The target is an HTH cro/C1-type domain-containing protein.

Target sequence: MSVLKNRLKEHRSARNLTQADLAVMAQVSRKTINTIENEVFIPSTLLALSLARVLDVKVEDLFYLEET

Starting nanobody, numbered sequentially along the chain: EVQLVESGGGLVQPGGSLRLSCAASGRTEGIYNVGWFRQAPGQEREFVALIILIDGSTDYSDSAKGRFTISRDNAKNTVYLQMNSLKPEDTGVYFCAAARRERPPKLYWGQGTQVTVSS

Predicted starting complex, target first:
Amino acid sequence: MSVLKNRLKEHRSARNLTQADLAVMAQVSRKTINTIENEVFIPSTLLALSLARVLDVKVEDLFYLEET
Amino acid sequence: EVQLVESGGGLVQPGGSLRLSCAASGRTEGIYNVGWFRQAPGQEREFVALIILIDGSTDYSDSAKGRFTISRDNAKNTVYLQMNSLKPEDTGVYFCAAARRERPPKLYWGQGTQVTVSS
Repeated sequence: MSVLKNRLKEHRSARNLTQADLAVMAQVSRKTINTIENEVFIPSTLLALSLARVLDVKVEDLFYLEET
Repeated sequence: EVQLVESGGGLVQPGGSLRLSCAASGRTEGIYNVGWFRQAPGQEREFVALIILIDGSTDYSDSAKGRFTISRDNAKNTVYLQMNSLKPEDTGVYFCAAARRERPPKLYWGQGTQVTVSS
């Protein structure tokens, strides 16, 4: 069974961006960023790719599967 | 480069109103979102309002809903924040921020304008 994990907080913090800063760049609410980071919400493929573009990383750098 | 200049801050009594302006100049053709943020001394910068320029849709923080309105004037490359029913907790430096499509994508900041709400 795979569970989606992310390094969104790490990459955002490395750019000195708050959740609200990233939300403005990614055209989503701050709540959306927060719920992704806390693994409450699984983003769509479009949103995941948009976050990667905004942070200038590959999507695989932000999201990965963890086997259970 | 994008330059952002905030104006309209000042000292106001509780319950009063202010209108902030964010004028953009330089390479504005790639700007797609504009937001307002504020920062009180000793605190992290917090979100206030967002306008999405392609369709004009808006979003607000819980503290801003019902009191603040973000709007734009495309002819002047200017975004406004109308602040009504101001409270002492609204005191802080207000910054506008513009997200610009480029490589890598960038968030540009103004220098800020002081808003002080005090009796």

Every structure and binding effect described here is computed rather than measured.

## Step 1: N33L

We begin in the nanobody's CDR1 with N33L, and the variant ranks lower than the starting design. A polar amide gives way to a hydrophobic side chain, but neither design can be placed reliably on the target, so we have no contacts to explain the difference. The starting design remains the incumbent, our best so far.

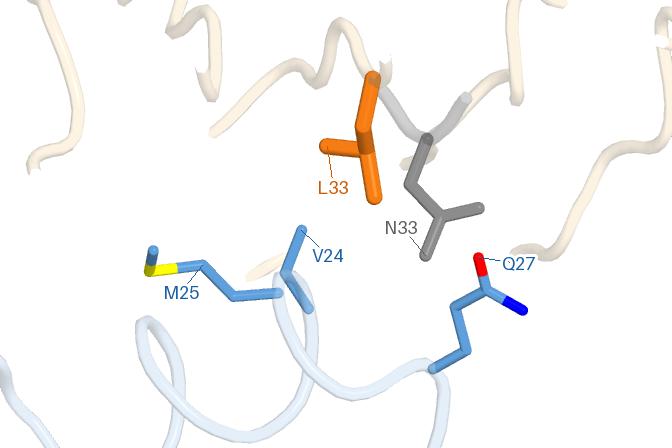
N33L near target V24, M25 and Q27, with the old side chain in gray, the new one in orange and target residues in blue. In every panel, a dashed line is a polar contact in that particular model; the text follows the consensus of the predictions, so the two can differ.

## Step 2: N33S

With N33S at the same position, predicted affinity rises. A definite binding mode now appears, in which S33 rests against target V24 and hydrogen bonds to its backbone. Serine's small size probably allows a close approach while its hydroxyl supplies the bond. We carry this mutation forward.

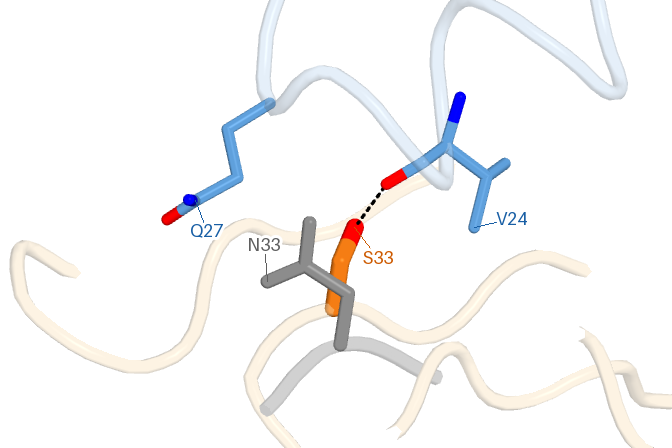
N33S beside target V24 and Q27.

## Step 3: L50K

Next comes L50K in CDR2, and predicted binding is much weaker. In the incumbent, L50 lies against target V24; with lysine, the complex has no dependable arrangement. A likely reason is the cost of burying a charge against a hydrophobic valine. We keep leucine.

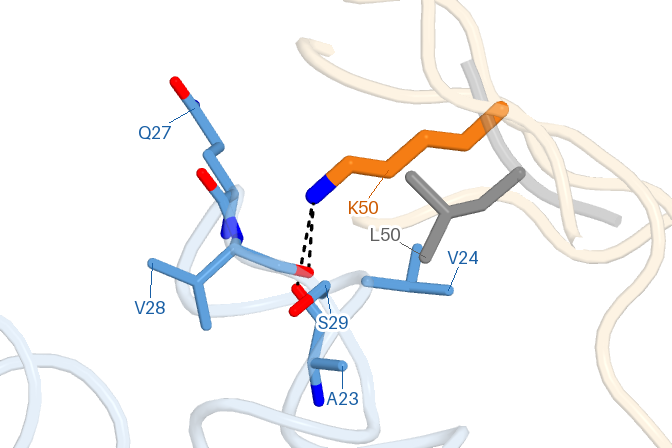
L50K with target A23, V24, Q27, V28 and S29.

## Step 4: Y32F and P104S

Pairing Y32F in CDR1 with P104S in CDR3 gives a design that ranks far lower. Binder Y32 normally touches target M25 and Q27 and hydrogen bonds to the M25 backbone, while binder P104 meets target D56. The variant's placement is uncertain. Removing the tyrosine hydroxyl or loosening the loop could each contribute, but we cannot separate them, and both mutations are dropped.

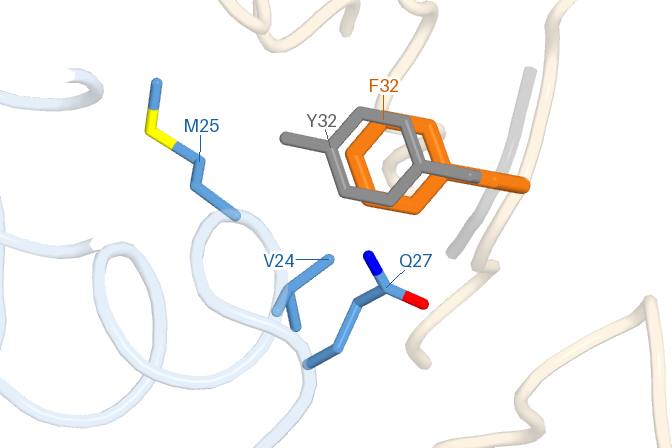
Y32F next to target V24, M25 and Q27.

## Step 5: P104G

The single mutant P104G is expected to be a weaker binder. Glycine gives up proline's contact with target D56, and binder A99 loses target M25. Binder F47 and L107 gain contacts with target R30 and V24, respectively, but binder R101 approaches target R53, another positive charge. A more flexible CDR3 may be settling less favorably. Proline stays.

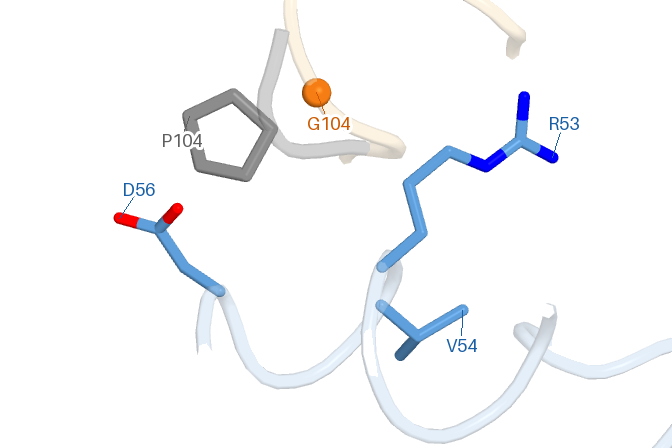
P104G alongside target R53, V54 and D56.

## Step 6: I54N and P104K

Now we combine I54N in CDR2 with P104K, and predicted affinity is essentially unchanged. Binder position 54 only grazes target Q27 with either side chain. K104 merely brushes target D56, forming no salt bridge despite the opposite charges, while binder L107 gains contact with target V24. Small gains and losses may cancel, and the incumbent stands.

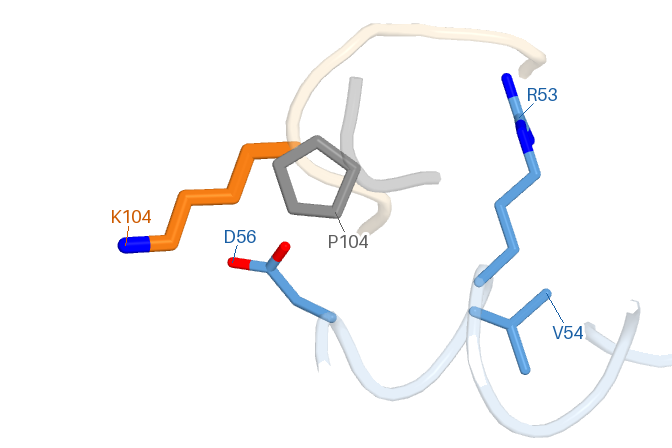
P104K near target R53, V54 and D56.

## Step 7: D59K

When D59K reverses a charge in CDR2, predicted affinity falls sharply. D59 sits against target S29, whereas the lysine variant finds no convincing position on the target. Since S29 is followed by R30 and K31, we can infer that this positive stretch suits an acid better than another base. Aspartate is retained.

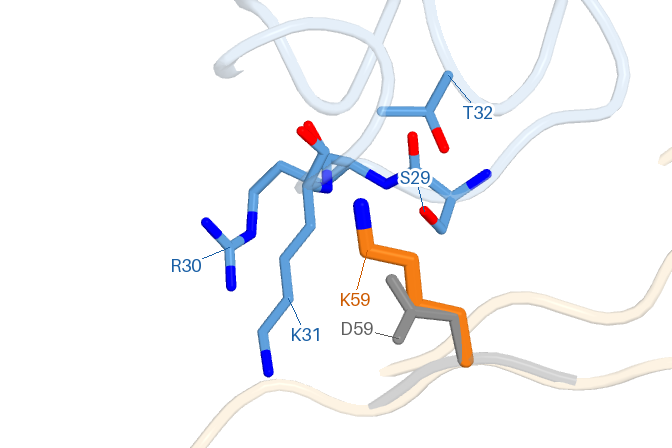
D59K, superimposed on the earlier design's pose, with target S29, R30, K31 and T32.

## Step 8: L50W

Back at position 50, L50W ranks lower. Tryptophan keeps leucine's contact with target V24, reaches Q27 and V28, and hydrogen bonds to the V28 backbone. But look at its neighbors: binder S33 and A99 lose their packing against target V24, and binder D59 leaves target S29. The large ring seems to make its own contacts at their expense, so we stay with leucine.

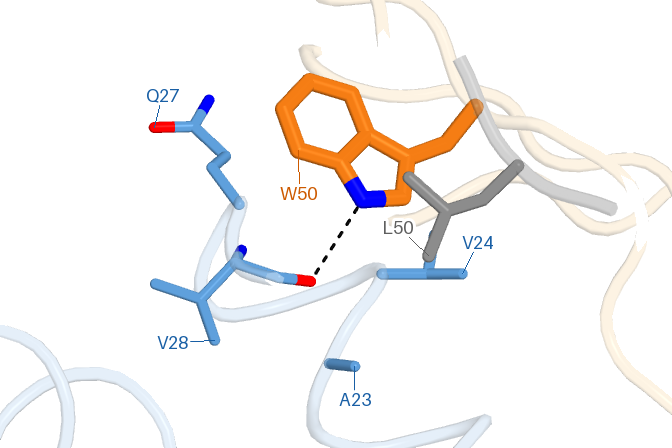
L50W among target A23, V24, Q27 and V28.

## Step 9: D59S and P104K

With D59S and P104K together, predicted binding is far weaker. The incumbent's contacts from D59 to target S29 and from P104 to target D56 give way to an ill-defined complex. Because P104K is tolerated in step 6, suspicion falls on losing the aspartate, although D59S is not tested alone. Neither mutation is kept.

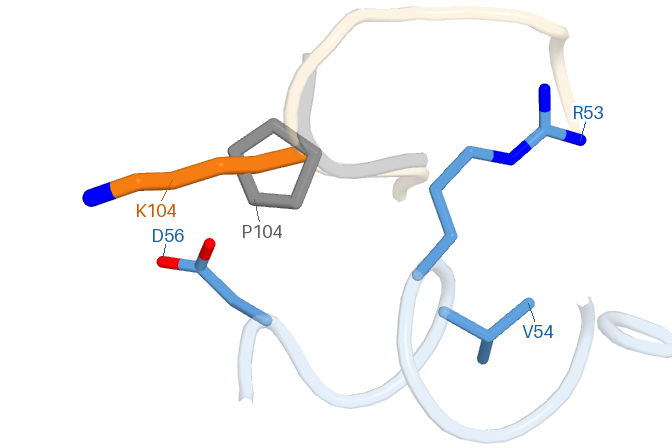
P104K shown with target R53, V54 and D56.

## Step 10: S33R and L50Q

The double mutant carrying S33R and L50Q is expected to be a much weaker binder. Both original residues touch target V24, with serine also bonding to its backbone, and after the change no reliable binding mode remains. Arginine may be too large and glutamine too polar for this spot, though their shares are unknown. The incumbent holds.

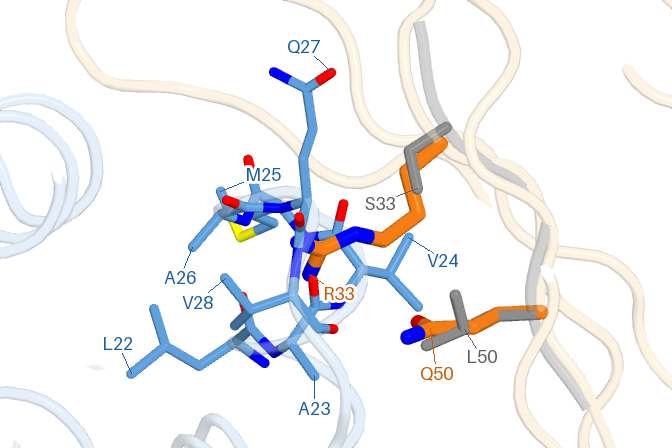
S33R and L50Q, overlaid on the earlier design's pose, with target residues L22 through V28.

## Step 11: L53F and P105V

We now make L53F in CDR2 and P105V in CDR3, and predicted affinity rises substantially. Binder position 53 has no consistent target contact before or after. Where P105 touches target V54, V105 touches both V54 and M25, and its backbone hydrogen bonds to target R15. Binder F47 and L107 also pick up target R30 and V24, respectively.

Valine offers a branched hydrophobic side chain and frees the backbone from proline's ring, which plausibly improves the fit. The contacts point toward position 105, but the paired change cannot establish credit. Both mutations join N33S in the new incumbent.

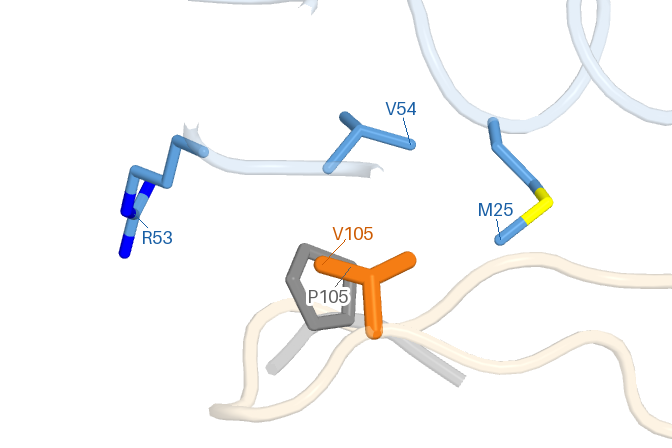
P105V beside target M25, R53 and V54.

## Step 12: Y32R

On this background, Y32R makes predicted binding weaker. Arginine preserves the hydrogen bond to the target M25 backbone and the contact with Q27, but loses tyrosine's packing against M25. That suggests the aromatic ring, a good partner for methionine, contributes something beyond the hydrogen bond. We keep tyrosine.

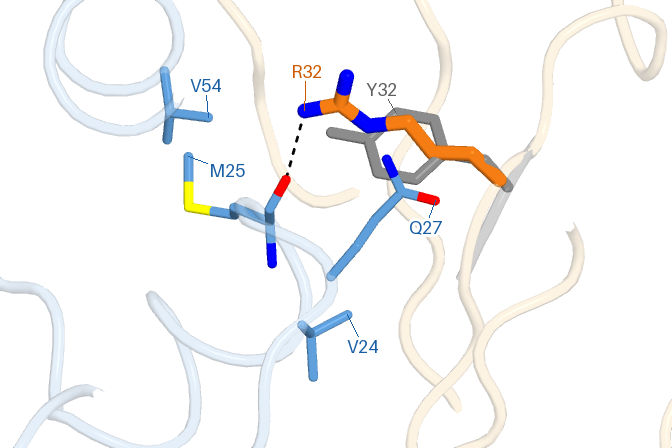
Y32R with target V24, M25, Q27 and V54.

## Step 13: Y32I and I54N

Combining Y32I with I54N yields a design that ranks lower. I32 still meets target Q27 but loses both the packing and the hydrogen bond at M25. Binder V105 also loses its bond to target R15. Binder position 54 continues to skim target Q27, so the visible losses lie elsewhere. We set the pair aside.

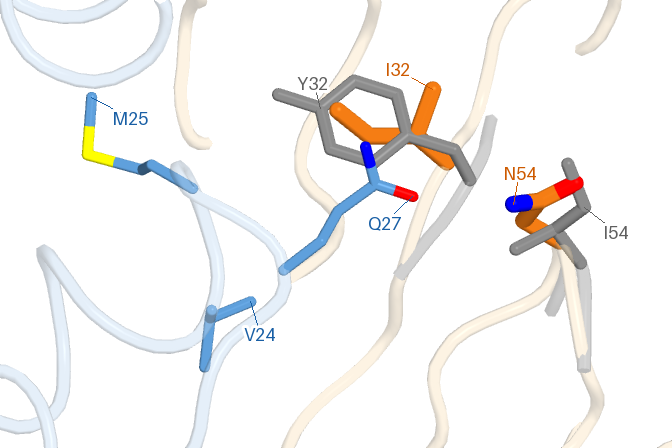
Y32I and I54N near target V24, M25 and Q27.

## Step 14: Y32I

With Y32I alone, predicted affinity falls. We see the same pattern: target Q27 is retained, both interactions with target M25 disappear, and binder V105 no longer bonds to target R15. This mutation is therefore enough to produce those losses without I54N. Isoleucine is hydrophobic, but it apparently lacks the reach and shape of tyrosine, which stays.

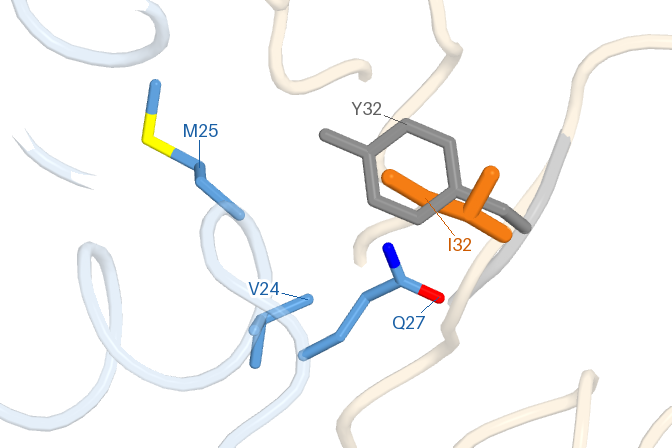
Y32I facing target V24, M25 and Q27.

## Step 15: L107M

In CDR3, L107M is expected to give a weaker binder. Methionine touches target D21, V24 and M25 just as leucine does, so the local contacts do not explain the result. Nearby, however, binder V105 loses its hydrogen bond to target R15. Perhaps the branched leucine holds the loop more steadily. The incumbent is unchanged.

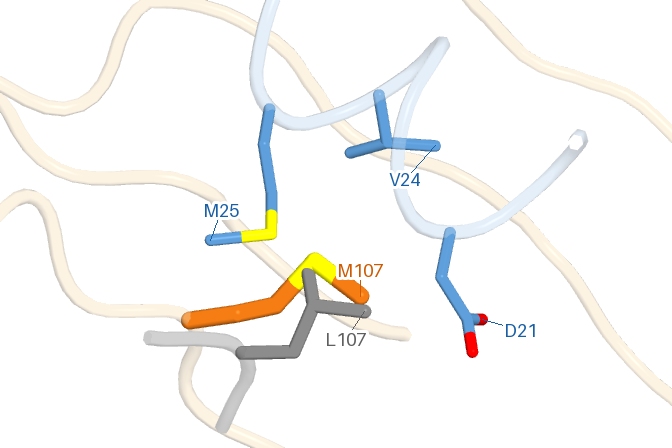
L107M against target D21, V24 and M25.

## Step 16: I54N and P104K

The pair I54N and P104K returns on the current incumbent, and it ranks far lower. Binder position 54 still makes only glancing contact with target Q27. K104 now presses against target D56 and forms a salt bridge, where proline only brushes it. Meanwhile, binder R101 replaces R103 near the like-charged target R53 and comes into contact with it, binder W109 meets target D21, and binder V105 loses its bond to target R15.

The salt bridge apparently cannot pay for the rearranged loop, and we discard the pair. Recall that it is neutral in step 6: a mutation's effect depends on its background.

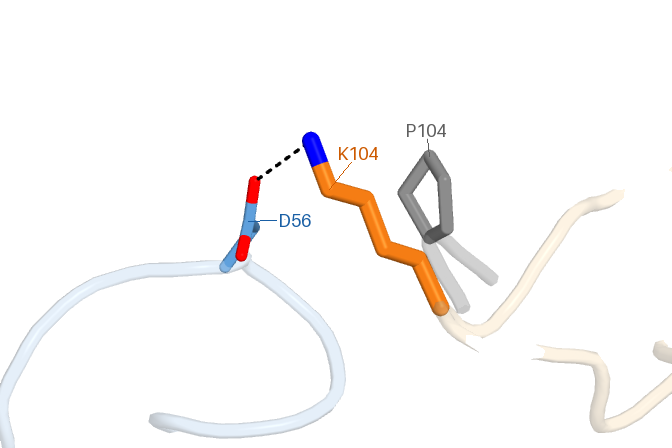
P104K with target D56.

## What the target wants

The best design overall comes from step 11. It carries N33S, L53F and P105V, ranks far higher than the start and has a confidently predicted interface.

Final sequence: EVQLVESGGGLVQPGGSLRLSCAASGRTEGIYSVGWFRQAPGQEREFVALIIFIDGSTDYSDSAKGRFTISRDNAKNTVYLQMNSLKPEDTGVYFCAAARRERPVKLYWGQGTQVTVSS

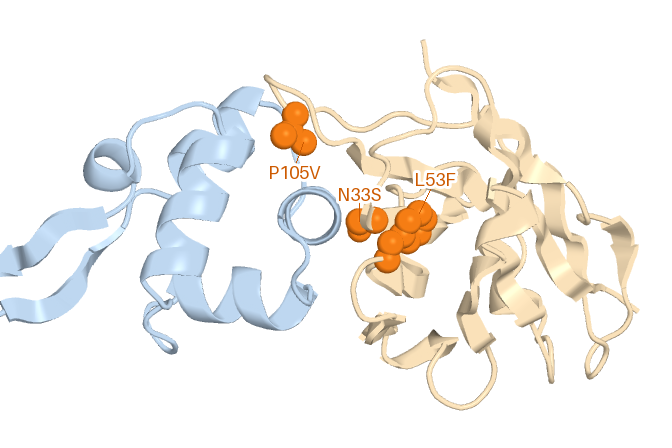
The whole final complex, with the target in pale blue, the binder in pale orange and the side chains changed by N33S, L53F and P105V as orange spheres.

The predictions favor a close, largely hydrophobic fit around target V24 and M25, secured by hydrogen bonds to their backbone. On the binder, that means tyrosine at 32, a small serine at 33 and leucine at both 50 and 107, with A99 also touching target V24. Valine at 105, favored together with L53F, extends the patch to target V54 and bonds through its backbone to target R15. Several lower-ranking variants lose that bond.

Around this center, aspartate is favored at binder position 59, beside target S29 and R30, and nothing tried improves on proline at 104. The binder's framework takes part too: F37 meets target A20 and V24, F47 meets A20 and R30, and R45 forms a salt bridge with D21. In CDR2, I52 touches target Q27. These four binder positions are never varied, so their preferences remain open.

The predictions argue against charge or extra bulk at binder position 50, larger residues at 33, a positive charge at 59 and replacing the tyrosine at 32. They also caution against adding an attractive contact if it displaces those already holding the interface together.